The target is a putative gamma-glutamylcyclotransferase from Deinococcus, possibly a single domain of it, and its residues carry no prefix: MTPQPTHVFVYGTLMPGERNAHLTAAGVPQAQPATLRGFTLYHLHPEAYPALRPGPAEAQVRGVLLTYGPEAWAAALPQLDELEGVDEQPPLYTREVATLQLDSGEEVAAWVYIYARPDRLAQPGAVPVAGGDWRAAPHRERPAAGER

The starting antibody Fv, with heavy (H:) and light (L:) chains each numbered sequentially, is: VH: DVQLQESGPSLVKPSQTLSLTCSVTGDSVEDDGWSWIRKFPGNRLEYMGYVFQDDDADYNPSLKSRISITRDTSKNQYYLDLNSVTTEDTATYYCANDYNGYWGQGTLVTVSA VL: DIVLTQSPATLSVTPGNSVSLSCRASQSGRSQNHWYQQKSHESPRLLIKYNGQKASGIPSRFRGRGRGTRFRLSINSVETEDFGMYFCQQIAENPLTFGGGTKLEIK

Modelled complex:
């Protein structure tokens, strides 16, 4: 049997440079661009965090594969599950294994957080993210004009 | 820089509709989320609701039967209508941008016979 | 609705001392909170966003942190301009809600 991965695919606020990156950076993982196929990415207003849901086979989500050593993964996992509300009733997200494609074409199995409250997507404020890339999501925080 | 300014009546009679305008400069109301928030006597804040891109809007359930938030992108304004007001609606009303955290100066609206 | 409970309701402090303000949410698993300061006759001012990011122009003496249902705002070496009301706001779930506030006043 293949061991469980110590890899996680991040596609929103947990990506390097995003507001929750400190939770994923602590174990000093290797970061690689990656694509998840068969899922649609939504932005949720006013929450300003993403929802990832199964979608058409041709749909793609662009993100980052984070690769940890086993001890670092064991330390990171509880904090990620806490942020993602895995233990809420009902859960906010579920953690599942999916196959990613790296830019090289290599396929890698990794953990993925999948949004677990689909009824929210029928409510106002749920908007598909063009191109499946959170970094292009509408209405995520922008720098103030004078800060550049 | 972004500036928001509330305008409208300071006194409204019970059972009437409270109508306020937020005028925005330095940003477009077509983008982002634009909200109304009120502060009651005693310093309690209440998020009333927002209007979002494509006129998508959502409201605090406690107000949903009597509130409307709309926008006019040609004037770069958005609006609050609160129907059937009572003295419990007396508050300072603020317009605000949901993502950048800019608020207007606030306008006190008193509901009194 | 997520209820935010701020404590203490009033905090008296001598300028130069440090303080910590508490905010607790009624539900766990969402660690996404803002902090606002409001002085008399002024609009609320965003201090801290998303638990710990300082808003533009906010002095380094302000620091936020949060995990699970527990959020804190720290002010190191309180200055006279810091007195006023402080509110936490949850951004985890609609409807967005505010805490009842903590009044920071001179001792």
């Amino acid at each position: 049997m293949t061991p469980q991965p110590t890899h996680v695919f991040v596609y929103g606020t947990l990506m390097p440079g995003e507001r929750n990156a400190h939770l994923t950076a602590a174990g000093v993982p290797q970061a690689q661009p990656a694509t998840l196929r068969g899922f649609t990415l939504y932005h949720l207003h006013p929450e300003a965090y993403p929802a990832l849901r199964p979608g058409p086979a041709e749909a793609q989500v662009r993100g980052v594969l984070l690769t940890y050593g086993p001890e670092a993964w064991a330390a990171a996992l509880p904090q990620l599950d806490e942020l993602e509300g895995v233990d809420e009733q009902p859960p906010l997200y579920t953690r599942e294994v999916a196959t990613l494609q790296l830019d090289s074409g290599e396929e890698v199995a990794a953990w993925v957080y999948i949004y677990a409250r689909p009824d929210r997507l029928a409510q106002p404020g749920a908007v598909p993210v063009a191109g499946g890339d959170w970094r292009a999501a509408p209405h995520r925080e922008r720098p103030a004009a004078g800060e550049r | 820089d972004v500036q928001l300014q509330e305008s409208g009546p300071s006194l409204v009679k019970p059972s009437q509709t409270l109508s306020l305008t937020c005028s925005v400069t330095g940003d477009s109301v077509e983008d982002d989320g634009w909200s109304w928030i009120r502060k009651f006597p005693g310093n309690r804040l209440e998020y009333m609701g927002y209007v979002f891109q494509d006129d998508d809007a959502d409201y605090n359930p406690s107000l949903k039967s009597r509130i409307s938030i709309t926008r006019d992108t040609s004037k770069n304004q958005y609006y609050l209508d609160l129907n059937s007001v009572t003295t419990e609606d007396t508050a300072t009303y603020y317009c605000a941008n949901d993502y950048n955290g800019y608020w207007g100066q606030g306008t006190l609206v008193t509901v009194s016979a | 609705d997520i209820v935010l409970t701020q404590s203490p309701a009033t905090l008296s402090v001598t300028p130069g001392n440090s303080v910590s303000l508490s905010c607790r949410a009624s539900q766990s698993g969402r660690s996404q909170n803002h902090w606002y300061q409001q002085k008399s006759h002024e609009s609320p001012r965003l201090l801290i966003k998303y638990n710990g990011q300082k808003a533009s122009g906010i002095p380094s003496r302000f620091r936020g942190r949060g995990r699970g249902t527990r959020f804190r705002l720290s002010i190191n070496s309180v200055e006279t301009e810091d007195f006023g009301m402080y509110f936490c706001q949850q951004i985890a779930e609609n409807p967005l809600t505010f805490g009842g506030g903590t009044k920071l006043e001179i001792k």

All structures and outcomes here are predictions, and none has been tested experimentally.

Step 1 combines H:Asp32Glu, H:Tyr99Arg and L:Ile91Phe. The modelled interface deteriorates sharply against the starting design, which remains the baseline. H:Glu32 gains a salt bridge to Arg142, H:Arg99 hydrogen-bonds to His139, and L:Phe91 rests on Glu47. Meanwhile CDR-H2 loses contacts at Pro124, Gly125 and Val127, which may outweigh the gains.

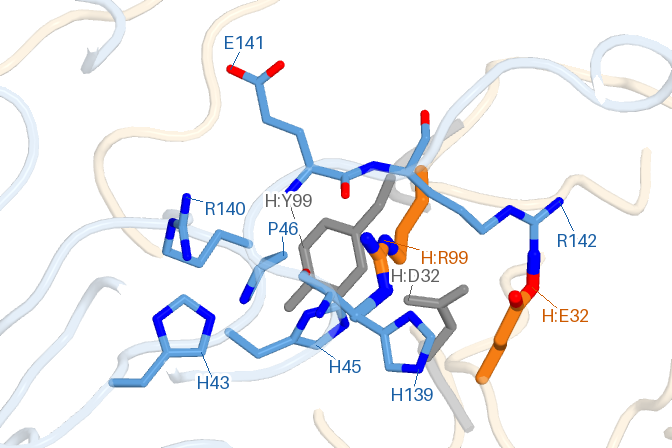
H:Tyr99Arg and H:Asp32Glu near His139 and Arg142, with old side chains gray, new ones orange and target residues blue. Each close-up shows one of several predicted models, with close polar atoms joined by dashes; the discussion ignores those that don't recur across predictions.

Step 2 tries H:Asp32Tyr, H:Tyr102Ile and L:Tyr50Gln. Predicted binding is much weaker, and the antibody finds no reliable placement. Of the replaced residues only L:Tyr50, in CDR-L2, had a steady contact, lying against Arg19. Losing that ring is a plausible cause.

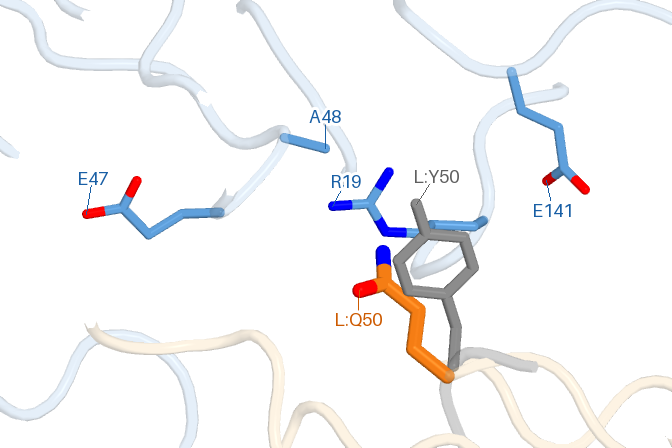
L:Tyr50Gln near Arg19 and Glu141, overlaid on the baseline pose.

In step 3, H:Asp58Asn and L:Tyr50Lys are predicted to be severely damaging, leaving the binding mode uncertain. H:Asp58 had touched Pro124. Lysine would put a positive charge beside Arg19 in place of an aromatic face, a likely mismatch.

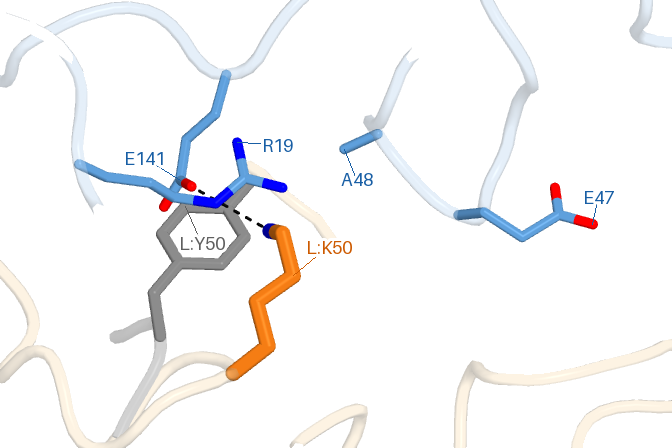
L:Tyr50Lys with Arg19, Glu47 and Glu141.

Step 4 brings H:Asp32Gly, H:Phe52His and L:Gln32Val. The modelled interaction gets far weaker, with no dependable pose. H:Phe52 in CDR-H2 had covered His45, Val127 and His139, a patch that may suit the more polar histidine poorly. In CDR-L1, valine cannot make the hydrogen bonds of L:Gln32 to Arg19 and the Glu47 backbone.

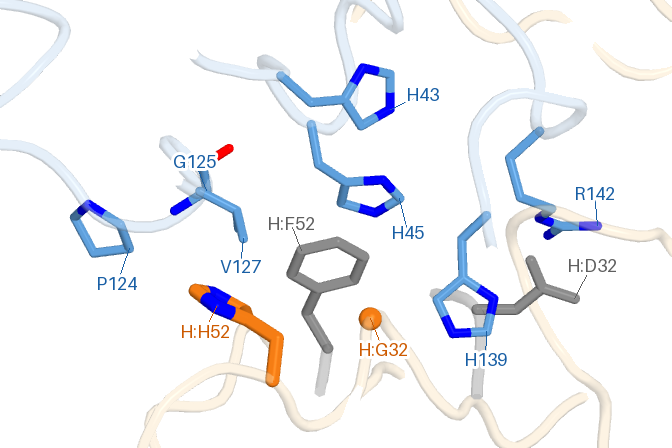
H:Phe52His and H:Asp32Gly near His45, Val127 and His139.

With L:Gly52Asp, L:Glu93Arg and L:Leu96Phe in step 5, the modelled interface improves, and this becomes the baseline. In CDR-L3, L:Glu93 had only grazed Arg117. L:Arg93 forms a salt bridge with Glu88 and lies against Leu92, apparently enough to offset the like charge of Arg117. The larger L:Phe96 keeps Pro46 and reaches Glu47, while L:Asp52 makes no lasting contact. The pose also shifts, bringing L:Arg30 to the Leu83 backbone, so credit cannot go to any one mutation.

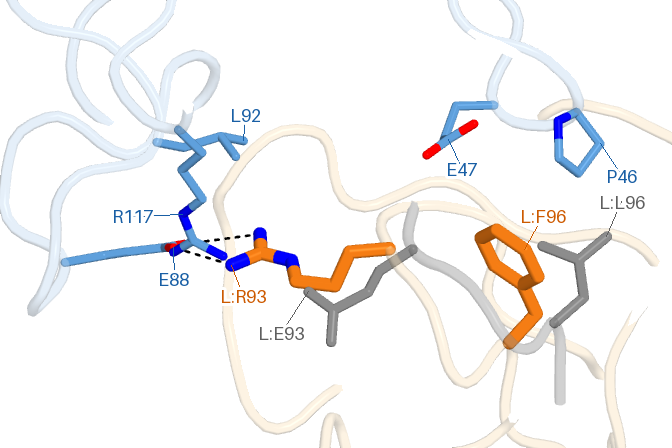
L:Glu93Arg and L:Leu96Phe with Pro46, Glu47, Glu88 and Leu92.

Step 6 pairs H:Tyr99Phe with L:Ser28Gly. They are predicted to be tolerated without a gain, so the baseline stands. In a shifted pose, the CDR-H3 ring moves from His139 and Glu141 to Pro46, and position L:28 gives up its packing on Glu82. New salt bridges to Glu147 and Arg148 elsewhere may compensate.

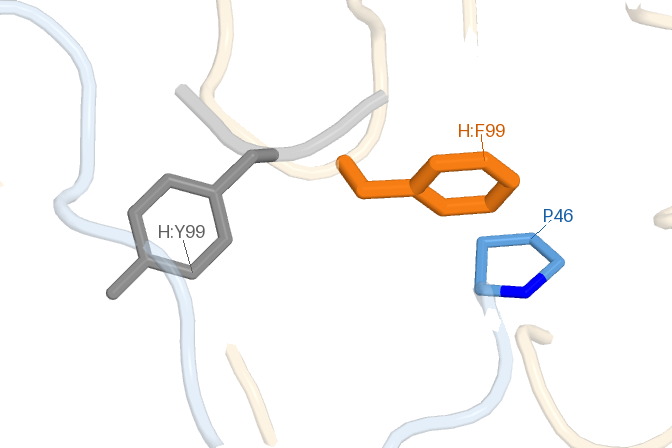
H:Tyr99Phe beside Pro46, with the old binder overlaid on the new pose.

Step 7 introduces L:Gly29Ala and L:Ala92Leu, and predicted binding is weaker. L:Leu92 keeps its backbone hydrogen bond to Tyr49 and adds packing on Tyr49 and Leu92. However, the backbone bond from L:29 to Glu88 disappears, and L:Arg30 loses Thr13 and Tyr49. Extra bulk may be displacing CDR-L1.

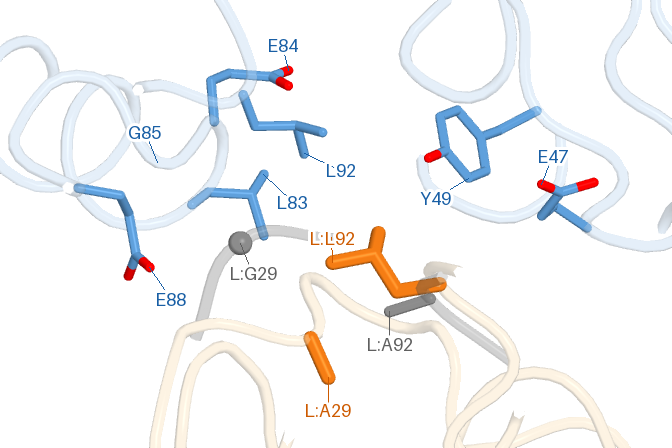
L:Ala92Leu and L:Gly29Ala near Tyr49, Glu88 and Leu92.

In step 8, H:Tyr99Arg and L:Arg30Ser make the modelled interaction weaker. L:Arg30 had bonded to Thr13 and the Leu83 backbone, paired with Glu84, and lain along Tyr49 and Leu92. Serine, short and uncharged, bonds only to Glu88 as the pose moves. H:Arg99 also loses the tyrosine's packing and merely brushes Glu141.

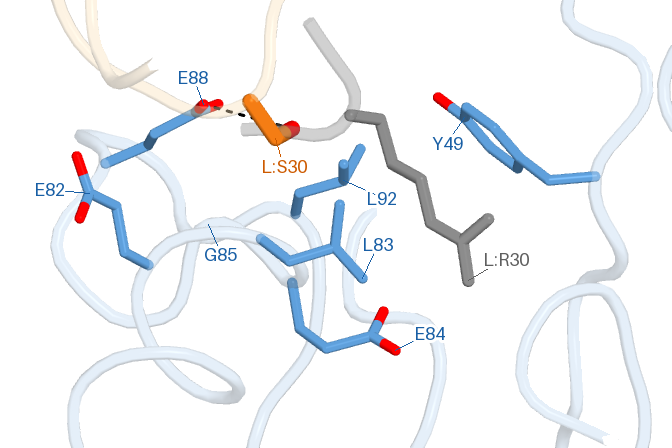
L:Arg30Ser with Tyr49, Leu83, Glu84 and Glu88.

Step 9 makes H:Asp98Glu and L:Ile91Arg, one in each CDR3. The pair is predicted to be advantageous and is carried forward. The contacts do not explain why: H:Glu98 sits on Pro46 as aspartate did, and L:Arg91 only skims Pro46 and Glu47, whereas isoleucine had rested against Glu47.

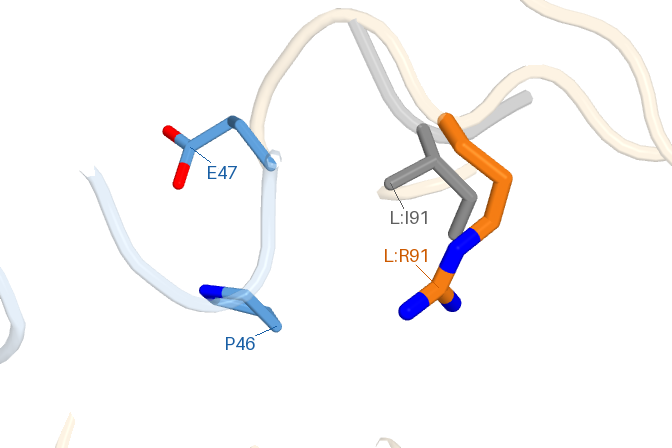
L:Ile91Arg beside Pro46 and Glu47.

Step 10 combines L:Arg30Tyr, L:Ser31Arg and L:Tyr50Lys. The modelled interface deteriorates drastically, and no trustworthy pose emerges. Tyrosine cannot reproduce the salt bridge from L:Arg30 to Glu84, and the L:Tyr50 ring against Arg19 and Glu141 is gone too. Either loss could matter, while L:Ser31 had hardly engaged the target.

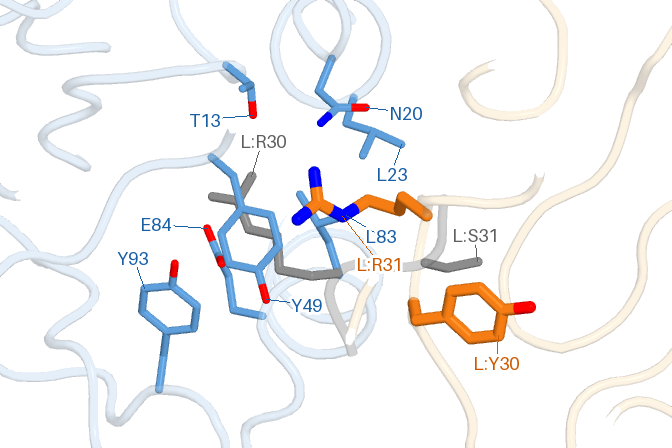
L:Arg30Tyr and L:Ser31Arg near Asn20, Leu83 and Glu84, overlaid on the baseline pose.

With H:Ala57Lys, L:Ser31Asp and L:Gln32Gly in step 11, predicted binding is far weaker. L:Asp31 pairs with Arg19 and hydrogen-bonds to Asn20, but glycine forfeits the contacts of L:Gln32 with Arg19, Glu47 and Tyr49. H:Lys57 finds no stable partner. The pose shifts and H:Tyr50 loses its bond to the His45 backbone, so the new salt bridge seems insufficient compensation.

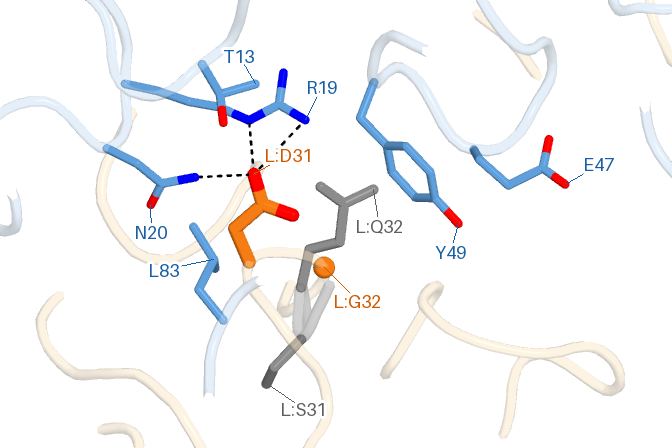
L:Ser31Asp and L:Gln32Gly with Arg19, Asn20, Glu47 and Tyr49.

Step 12 tests L:Ser28Trp and L:Ser31Arg, which are predicted to be damaging. Tryptophan covers Gly85, Glu88 and Leu92, and arginine reaches Asn20, Leu23 and Leu83. The cost probably lies with their neighbours: L:Gly29 and L:Arg93 both lose Glu88, and L:Arg30 loses its backbone bond to Leu83.

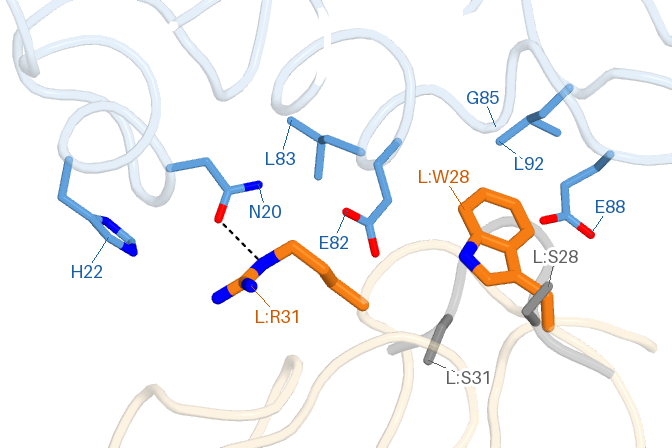
L:Ser28Trp and L:Ser31Arg near Asn20, Leu83 and Glu88, with the old binder overlaid on the new pose.

In step 13, H:Asp56His, L:Ser28Arg and L:Phe96Val leave the modelled interaction much weaker and the pose unresolved. The original residues had touched Pro124, Glu82, and Pro46 with Glu47, respectively. Valine may be too short to reach Pro46, which both leucine and phenylalanine do.

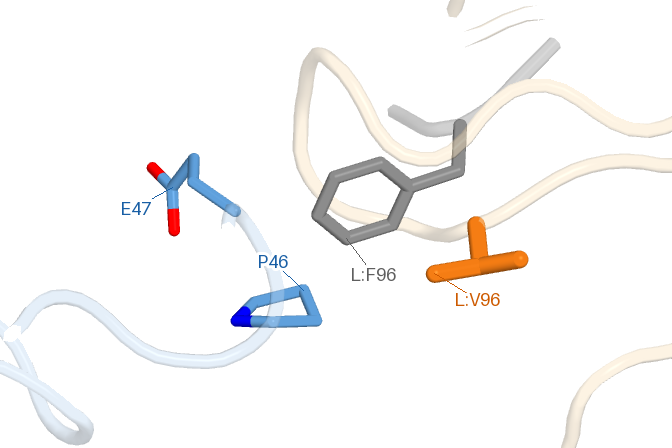
L:Phe96Val beside Pro46 and Glu47.

Step 14 applies H:Tyr50Phe, H:Phe52Arg and L:Arg30Tyr. The set is predicted to be highly damaging, with no credible placement. It removes the H:Tyr50 hydroxyl, the likely source of bonds to the His45 and Pro124 backbones, puts a charge where H:Phe52 covered His45, Gly125 and Val127, and sacrifices the Glu84 salt bridge. These effects cannot be separated.

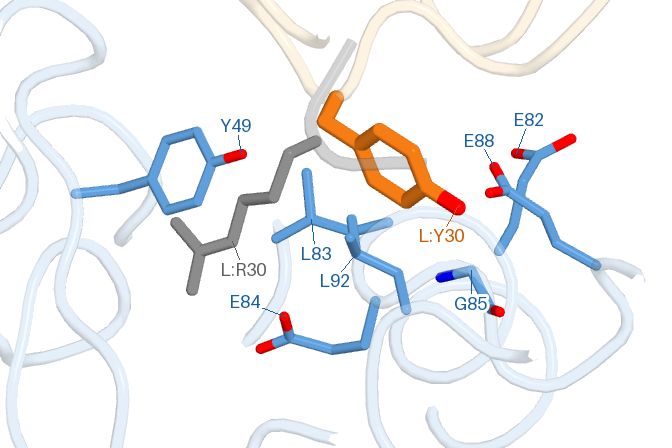
L:Arg30Tyr near Tyr49, Leu83 and Glu84, overlaid on the baseline pose.

Step 15 tries H:Asp31Tyr, H:Tyr99Lys and L:Ser28Tyr. Predicted binding is essentially unchanged, and the baseline is kept. H:31 loses a salt bridge to Arg148, H:99 loses its bond to His139 and most contact with Glu141, and L:28 trades Glu82 packing for a backbone bond to Glu88. The surrendered contacts appear dispensable.

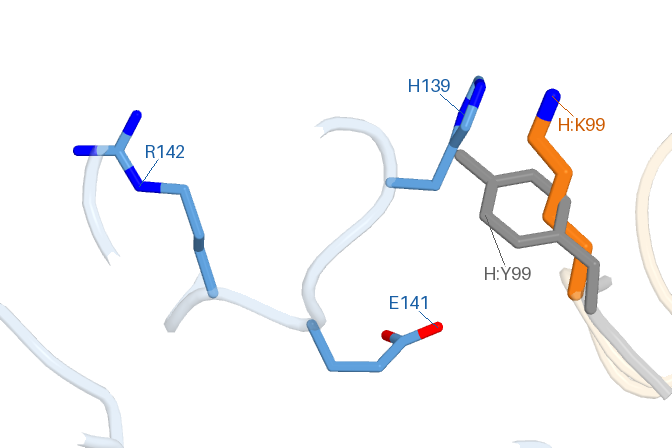
H:Tyr99Lys with His139, Glu141 and Arg142.

With L:Gln32Glu, L:Asn94Gln and L:Pro95His in step 16, the modelled interaction gets stronger, giving a new baseline. L:Glu32 turns a hydrogen bond to Arg19 into a salt bridge and bonds to Asn20, while leaving Glu47 and Tyr49. L:Asn94 had no steady partner by this point, but the longer glutamine reaches Arg120 and Gln123, and a backbone bond links it to Glu47. L:His95 stays out of steady contact. The pose adjusts, and L:Arg91 now bonds to the Pro46 backbone. Charge matching and added reach may both contribute.

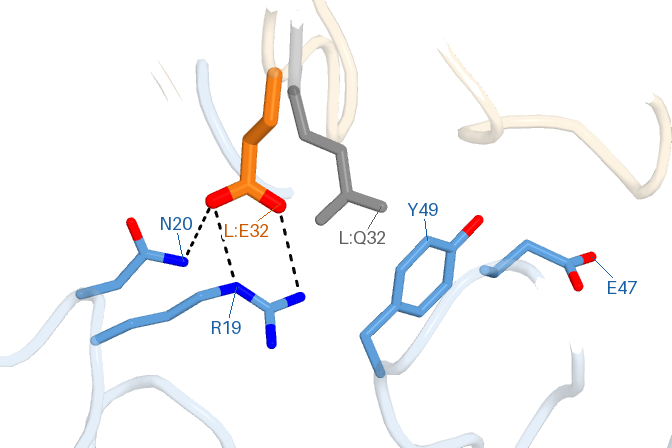
L:Gln32Glu with Arg19, Asn20, Glu47 and Tyr49.

Step 17 pairs H:Phe52Leu with L:Tyr50Ser. The modelled interface deteriorates greatly, and the antibody cannot be placed reliably. Leucine keeps hydrophobic character but offers no ring for His45, Gly125 and Val127, while serine probably cannot span Arg19 and Glu141 as tyrosine did.

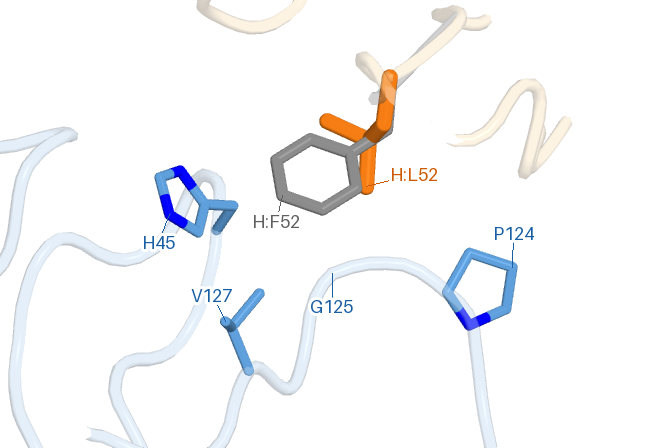
H:Phe52Leu near His45, Gly125 and Val127, overlaid on the baseline pose.

The best design comes from step 16 and accumulates the mutations of steps 5, 9 and 16. Its modelled interface is confident and far better than the starting one: VH: DVQLQESGPSLVKPSQTLSLTCSVTGDSVEDDGWSWIRKFPGNRLEYMGYVFQDDDADYNPSLKSRISITRDTSKNQYYLDLNSVTTEDTATYYCANEYNGYWGQGTLVTVSA VL: DIVLTQSPATLSVTPGNSVSLSCRASQSGRSENHWYQQKSHESPRLLIKYNDQKASGIPSRFRGRGRGTRFRLSINSVETEDFGMYFCQQRARQHFTFGGGTKLEIK

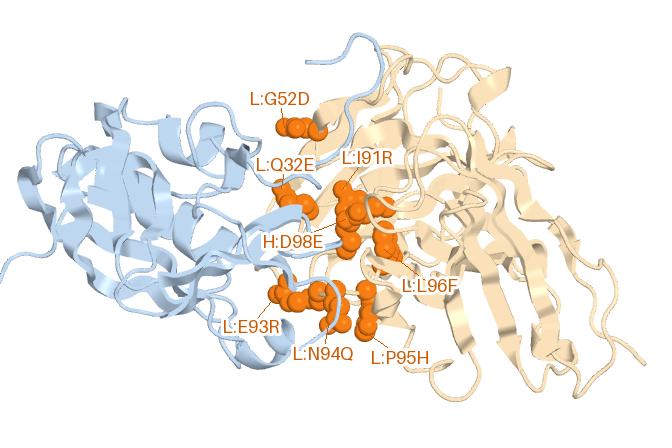
The final complex, with the target pale blue, the binder pale orange and side chains that differ from the start as orange spheres.

For this target, the predictions favor aromatic rings at H:52, over His45, Gly125 and Val127, and at L:50, against Arg19 and Glu141. They also favor arginine at L:30, whose long chain meets Tyr49, Leu83 and Leu92 and whose charge meets Glu84. Every variant replacing one of these residues fares worse, although each carries other mutations too.

Around them, the preferred pattern is complementary charge: glutamate at L:32 for Arg19, arginine at L:93 for Glu88, and the framework residues L:Lys49 and L:Arg67 for Glu141 and Glu82. The His45 to Glu47 loop is met by H:Tyr50, H:Glu98, L:Arg91 and a large hydrophobic side chain at L:96, while L:Gln94 extends the polar contacts to Gln123.

H:99 and L:28 accept some substitutions, though variants with arginine at either, or tryptophan at L:28, fare worse. The predictions argue against small nonpolar residues at L:32 and L:96, and against added bulk around L:29, L:31 and L:92, where new contacts tend to come at the expense of the existing CDR-L1 hydrogen bonds.